# Minibinder design against a Rhodococcus phosphopantetheine-binding protein

The target is a phosphopantetheine-binding protein from Rhodococcus sp. BP22, possibly a single domain of it. The starting binder is a 77-residue, two-helix minibinder.

Target sequence: PELGRKSEFRSPETVQQQKIADVFTELLDGRRIGIDESFFDLGGNSLVATRLVARVNAELGTGLRVLDLFEAPTIEELALRAESSEARGVRPVLGVVERPSVIPLS

Starting binder: SRRRRLRLRIRRLRRFIRELSRAIDEIARILRRLEREPGGGAFRDRIRALRAQARDYKEDREGLERLLARVERELAA

In silico complex, binder last:
């Protein structure tokens, strides 16, 4: 008898998962990321985490925080956490400022 | 194992808290420079944006500090 166990890439299965996967890909490494791969194993740091959470909130209309990513570090888990939030009317986080400004140092 | 997972979480939380602290300190340095610039508020919008960003980082750090304390208690039990 043969063991048909597969260690294979898991693709997004919902629109929410796909939107989160797109954010992960953009911010972490640019290649396809399985929905069961941990943000932390992919090399995420705190500044990437804040940007990722802000982008996911913008795409899904949720109020996630960096703490939520620690509790739900995969695309699959984060999508479930976002669904249960019921905070779709929450305004965008004010701290999403991504301006590369040059400030005179004199 | 459960213990190993908790220790890994603690290490990651401490790293992120340090990184957020460094980012908050960098924002403070930038704000001190901008607030000293002559011109009476020429950088008002940027100063406001940076203060909001520091506030958000501080809130995130506080959340992570609470989680760290919880995970440390779980490891000690």
């Amino acid at each position: 008898p043969e063991l048909g166990r597969k260690s294979e890439f898991r693709s997004p299965e919902t629109v929410q998962q796909q939107k989160i996967a797109d954010v992960f890909t953009e911010l972490l490494d640019g290649r396809r990321i399985g929905i069961d791969e941990s943000f932390f194993d992919l090399g995420g740091n705190s500044l990437v985490a804040t940007r990722l959470v802000a982008r996911v909130n913008a795409e899904l209309g949720t109020g996630l925080r960096v703490l939520d990513l620690f509790e739900a570090p995969t695309i699959e888990e984060l999508a479930l956490r976002a669904e249960s939030s019921e905070a779709r009317g929450v305004r965008p986080v004010l701290g999403v400022v991504e301006r590369p400004s040059v400030i005179p140092l004199s | 194992s459960r213990r190993r997972r908790l220790r890994l979480r603690i290490r990651r939380l401490r790293r992120f808290i340090r990184e957020l602290s460094r980012a908050i300190d960098e924002i403070a340095r930038i704000l001190r420079r901008l607030e000293r610039e002559p011109g009476g508020g020429a950088f008002r919008d940027r100063i406001r944006a940076l203060r909001a960003q520091a506030r958000d980082y501080k809130e995130d750090r506080e959340g992570l500090e609470r989680l760290l304390a919880r995970v440390e208690r779980e490891l000690a039990a």

The site combines the target's helical residues Phe39, Phe40, Ser46, Ala49, Thr50, Val66, Leu67, Phe70 and Glu71 with its loop residues Gly44, Asn45, Arg65, Ile103 and Pro104.

Every structure and binding outcome here is computed, with nothing measured. Each round edits the best binder so far, the incumbent, and is compared with it. Residues belong to the binder unless identified as the target's.

## Round 1

Arg12His, Glu19Gln and Arg46Leu are predicted to weaken binding greatly. In the incumbent's first helix, Arg12 rests on target Phe40 and pairs with target Asp41, while Glu19 hydrogen-bonds to the side chain and backbone of target Ser46. Arg46, in the second helix, is peripheral. The variant has no reliable placement, but losing the charges at 12 and 19 may contribute.

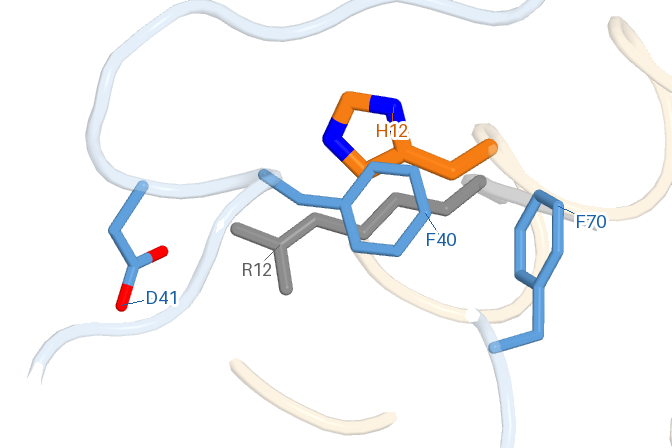
Arg12His beside target Phe40, Asp41 and Phe70, with the old side chain gray, the new one orange and target residues blue. Dashes in these pictures mark polar contacts in a single prediction; some don't hold up in repeat predictions, and the text doesn't count them.

## Round 2

With Ala23Trp, Arg46Phe and Gly63Trp, predicted binding is far weaker. The original residues only graze target Leu47, Ser101 and Leu67, respectively. Large rings may overfill the space at 23 and 63, though no dependable pose emerges to show a clash.

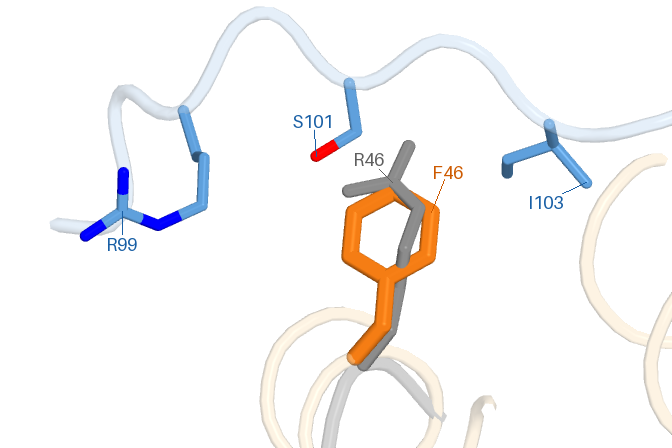
Arg46Phe, overlaid on the earlier pose, near target Arg99, Ser101 and Ile103.

## Round 3

Arg9Asn, Glu37Arg and Leu64Ile send computed binding sharply down. Arg9 and the loop residue Glu37 make only glancing contact, whereas Leu64 sits against target Val66 and Phe70. Isoleucine branches nearer the backbone and may fit less well, but the variant's placement is too uncertain to tell.

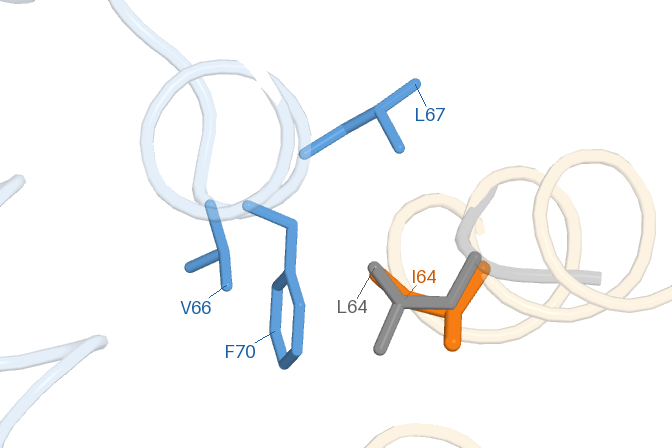
Leu64Ile with target Val66, Leu67 and Phe70.

## Round 4

Arg12Tyr, Phe16Ala and Asp56Glu are predicted to destabilize the complex severely, leaving no trustworthy pose. The incumbent's Phe16 nestles among target Phe39, Phe40, Asn45, Ser46, Ala49 and Phe70, and alanine would probably leave that space empty. Tyr12 also gives up the charge that pairs with target Asp41. Asp56 only skims target Arg65.

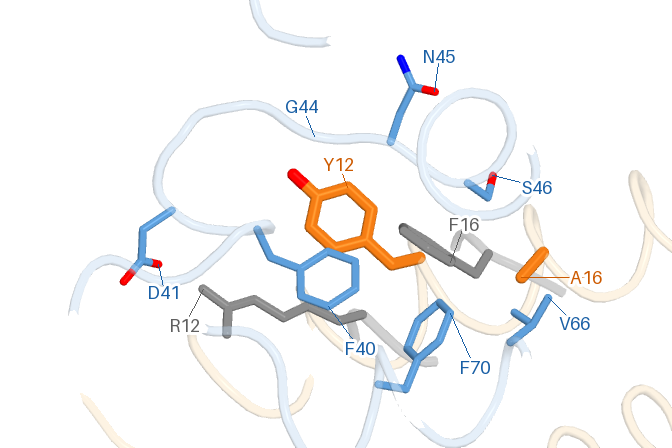
Phe16Ala and Arg12Tyr among target Phe40, Asp41, Ser46 and Phe70.

## Round 5

After Phe16Tyr, Glu19Asp, Leu20Ala and Glu59Lys, the modelled interaction gets weaker. Tyr16 hydrogen-bonds to target Thr50 but leaves target Phe39 and Phe40. The shorter Asp19 keeps a hydrogen bond to target Ser46 while missing its backbone, and Ala20 no longer reaches that serine. Lys59 exchanges a salt bridge with target Arg65 for a likely repulsive position near target Arg91. The binder shifts, loosening second-helix packing too, and the starting design remains the incumbent.

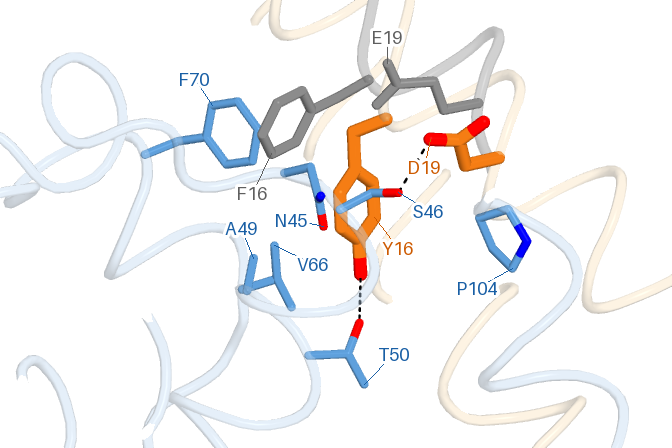
Phe16Tyr and Glu19Asp near target Ser46, Thr50, Val66 and Phe70.

## Round 6

Arg12Asn, Leu20Phe and Ala42Glu are predicted to strengthen binding. Asn12 gives up the salt bridge to target Asp41 but lies against both target Phe40 and Phe70. Phe20 keeps leucine's contact with target Ser46 and extends to target Val66, while position 42 stays off the interface.

As the pose adjusts, Arg15 hydrogen-bonds to the backbone of target Gly44, Phe16 reaches target Val66 and Tyr57 leaves target Thr50. Fuller packing plausibly explains the gain, though no edit is isolated. All three carry forward in the new incumbent.

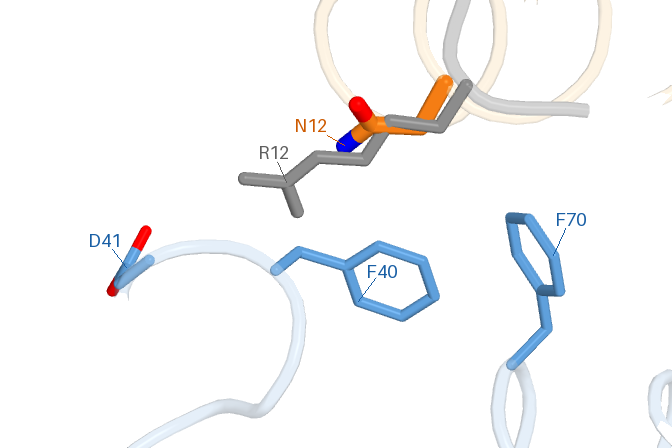
Arg12Asn beside target Phe40, Asp41 and Phe70.

## Round 7

Computed binding goes down with Asn12Phe, Asp25Arg, Asp56Asn and Leu67Phe. Phe12 meets the same target rings as asparagine, Phe67 adds contact with target Glu71, and position 25 stays clear. Neutral Asn56 keeps a backbone hydrogen bond with target Arg65 but loses the salt bridges to that residue and target Arg99. Arg9 also loses its pairing with target Glu71. The lost charge pairs may outweigh the added packing.

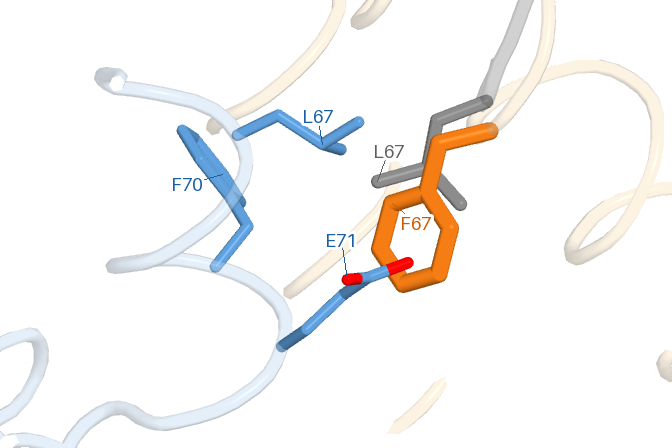
Leu67Phe against target Leu67, Phe70 and Glu71.

## Round 8

For Glu19Ser, Gln53Val, Tyr57Glu and Glu59Gln, predicted binding is much weaker. Ser19 still hydrogen-bonds to target Ser46 but loses the backbone bond and packing. Positions 53 and 57 release the backbone of target Pro100, and Gln59 cannot form a salt bridge with target Arg65. Glu57 does pair with target Arg99, but apparently cannot compensate as the binder shifts and Asn12 and Arg15 leave target Phe40 and Gly44.

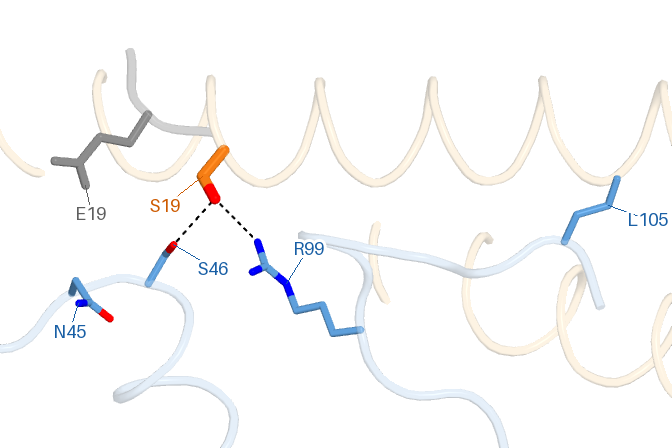
Glu19Ser near target Asn45, Ser46, Arg99 and Leu105.

## Round 9

Arg4Phe, Phe20Tyr, Glu26Ala and Glu59Asp make the modelled interaction far weaker. Tyr20 trades packing against target Ser46 and Val66 for a hydrogen bond to target Thr50. Ala26 largely withdraws from target Ile103, and position 4 remains out of contact. Asp59 keeps its charge yet loses the salt bridge to target Arg65, suggesting that reach matters as well. Asp56 also loses its backbone hydrogen bond with that arginine.

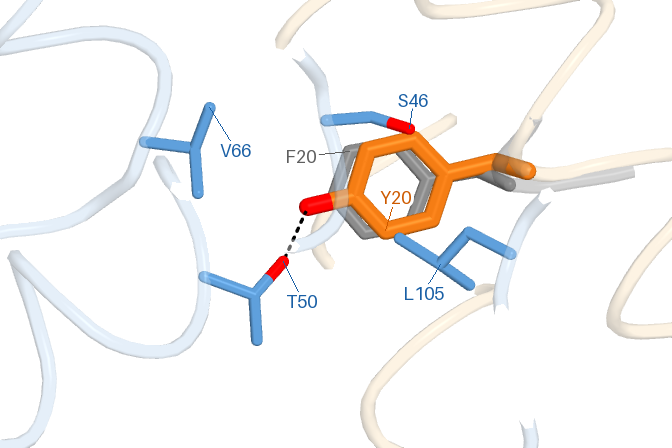
Phe20Tyr with target Ser46, Thr50, Val66 and Leu105.

## Round 10

Phe16Asn, Gln53Met, Tyr57Asn and Leu67Arg are predicted to destabilize the complex greatly. They remove the central ring, alter both hydrogen-bond partners of target Pro100 and introduce a charge where leucine meets target Leu67 and Phe70. No reliable pose results, but polar replacements seem poorly suited to this largely nonpolar surface.

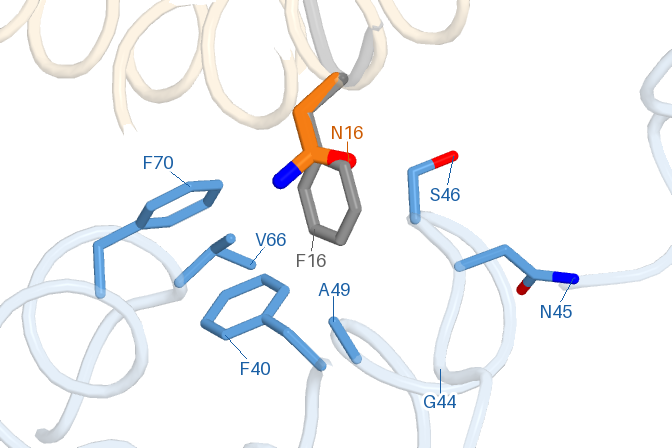
Phe16Asn, overlaid on the earlier pose, among target Phe40, Ser46, Ala49, Val66 and Phe70.

## Round 11

With Asn12Leu, Phe16Gln, Phe20His and Arg22Gly, computed binding drops steeply. The binder adopts a different pose, in which Leu12 adds contacts with target Asn45 and Ser46. Gln16 hydrogen-bonds to target Ser46 and Thr50 but leaves target Phe40 and Ala49, and His20 retains only target Val66. These polar side chains appear to be poor substitutes for phenylalanine. Gly22 makes no steady contact but could loosen the first helix.

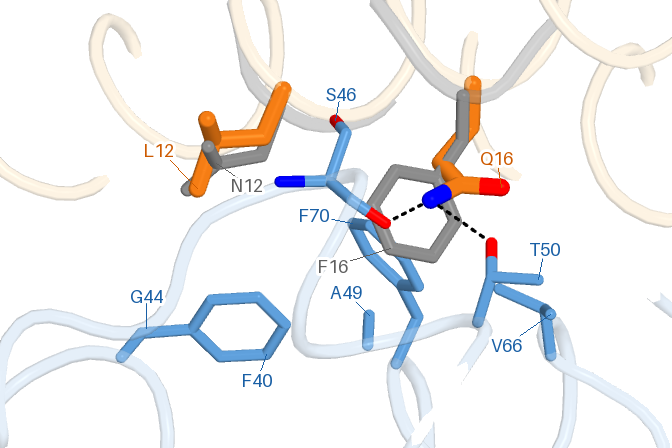
Phe16Gln and Asn12Leu near target Phe40, Ser46, Thr50 and Phe70, with the old binder overlaid on the new pose.

## Round 12

Arg9Leu, Glu37Ala, Arg44Ala and Gly63Ala are predicted to stabilize the complex. Leu9 exchanges a salt bridge with target Glu71 for packing against target Phe70. Ala63 puts a methyl group against target Leu67, which glycine only brushed, and alanine generally favors a helix. Positions 37 and 44 have no steady contact before or after. The added nonpolar packing is a plausible cause, and all four edits join the incumbent.

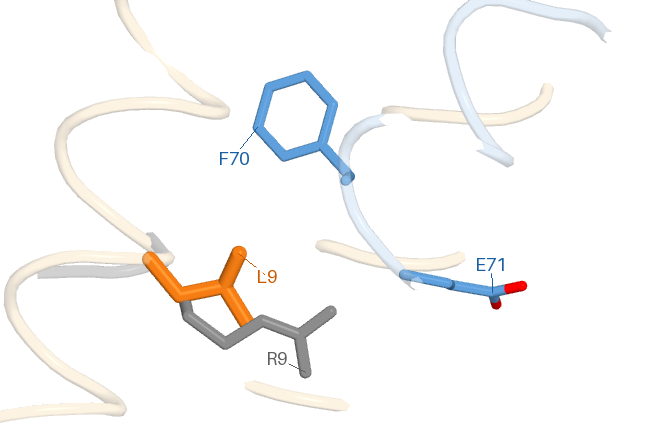
Arg9Leu beside target Phe70 and Glu71.

## Round 13

Asn12Arg, Ala37Glu, Glu42Ala and Ala63Gly, all returns to starting residues, are predicted to weaken binding. Arg12 regains target Asp41 but leaves target Phe70, Gly63 gives up the packing on target Leu67, and Arg15 loses target Gly44. Positions 37 and 42 stay off the interface. Even with Asp56 pairing with target Arg99, the recovered salt bridges seem worth less than the close fit they replace.

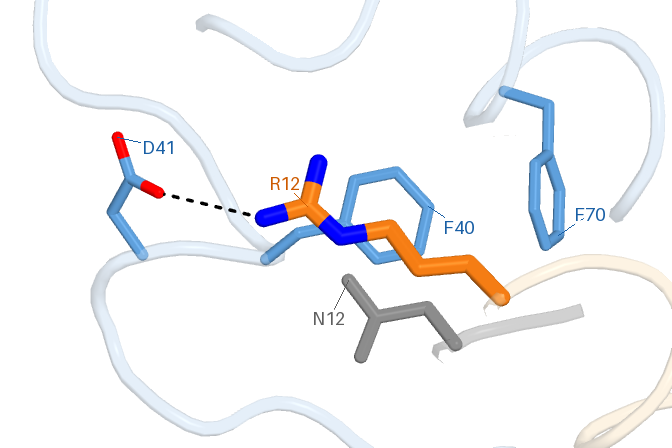
Asn12Arg with target Phe40, Asp41 and Phe70.

## Round 14

Arg15Val, Gln53Met, Tyr57Leu and Asp60Trp leave predicted binding far weaker, with no dependable placement. Gln53 and Tyr57 touch this incumbent's target only lightly, so the other edits are likelier causes. Valine's side chain cannot hydrogen-bond to target Gly44, and tryptophan replaces an acid that pairs with target Arg65 while fitting against target Val66.

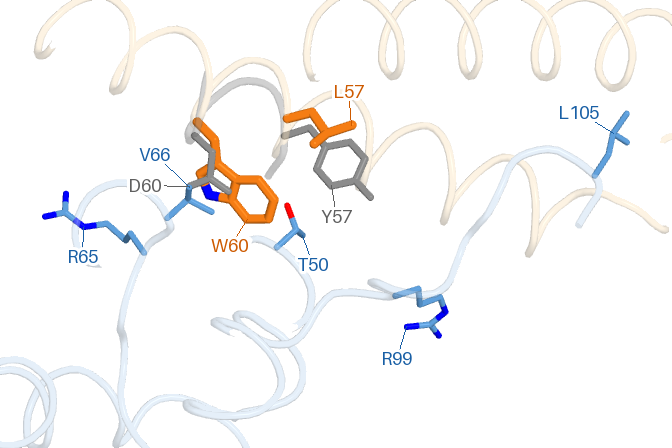
Asp60Trp and Tyr57Leu near target Thr50, Arg65, Val66 and Arg99.

## Round 15

The modelled interaction gets weaker with Glu26Ser, Ile27Met, Ile30Val and Asp60Glu. Ser26 and Met27 lose their predecessors' packing on target Pro104 and Ile103, respectively, while position 30 stays out of contact. Glu60 keeps the salt bridge to target Arg65 and adds a hydrogen bond to the backbone of target Val66, but Asp56 loses its backbone bond with the arginine. Releasing the target's loop may account for the decline.

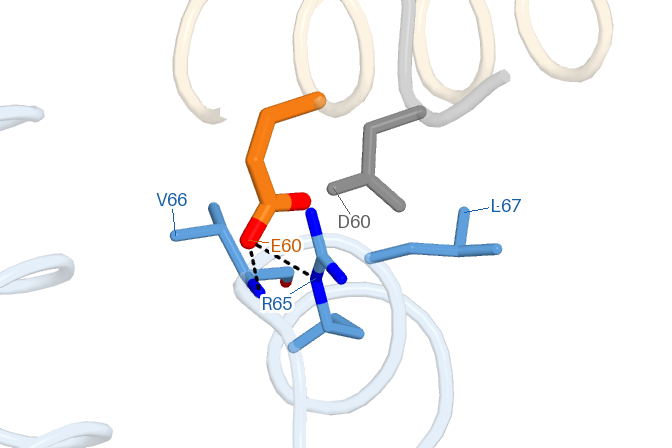
Asp60Glu beside target Arg65, Val66 and Leu67.

## Round 16

Leu9Tyr, Leu13Ile, Arg15Phe and Asp60Ser are predicted to weaken binding drastically. They reshape both first-helix leucines resting on target Phe70 and remove the charged partners of target Gly44 and Arg65. The variant cannot be placed reliably, so the individual costs are unknown.

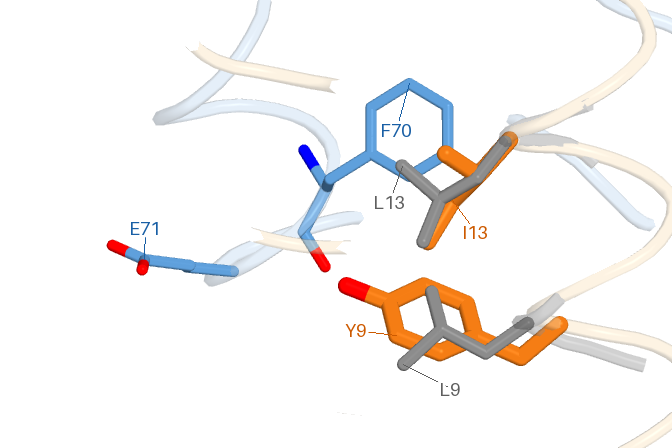
Leu9Tyr and Leu13Ile, overlaid on the earlier pose, near target Phe70 and Glu71.

## The final design

The best design comes from round 12 and carries Arg9Leu, Arg12Asn, Leu20Phe, Glu37Ala, Ala42Glu, Arg44Ala and Gly63Ala. Its predicted binding is far stronger than the starting binder's, and its interface is modelled with confidence.

Final binder: SRRRRLRLLIRNLRRFIREFSRAIDEIARILRRLERAPGGGEFADRIRALRAQARDYKEDREALERLLARVERELAA

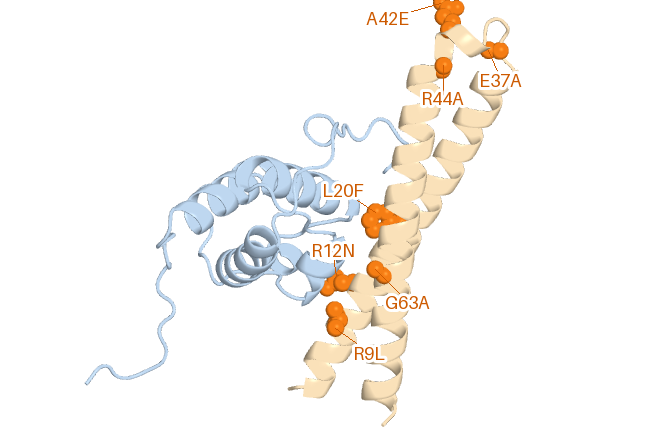
The final complex, with the target pale blue, the binder pale orange and side chains that differ from the start as orange spheres.

## What the target wants

Because edits came in groups, these preferences are inferences. The predictions favor a nonpolar center, with Phe16 between target Phe40, Ala49, Val66 and Phe70, and Phe20 against target Ser46 and Val66. Leu9, Leu13, Leu64 and a compact Asn12 surround target Phe70, while Ala63 and Leu67 cover target Leu67. Glu26 and Ile27 rest on target Pro104 and Ile103.

Around that center, they favor polar side chains with the right reach: Arg15 for the backbone of target Gly44, Glu19 for target Ser46, and Asp56, Glu59 and Asp60 around target Arg65. Arg70 pairs with target Glu71, though it is never varied.

The predictions argue against small or polar residues at 16 and 20, even those that hydrogen-bond to target Thr50, and against shortening Glu19 or removing the acids facing target Arg65. Tryptophan at 23, 60 or 63 looks risky. At 9 and 12, packing against target Phe70 appears preferable to keeping the original salt bridges.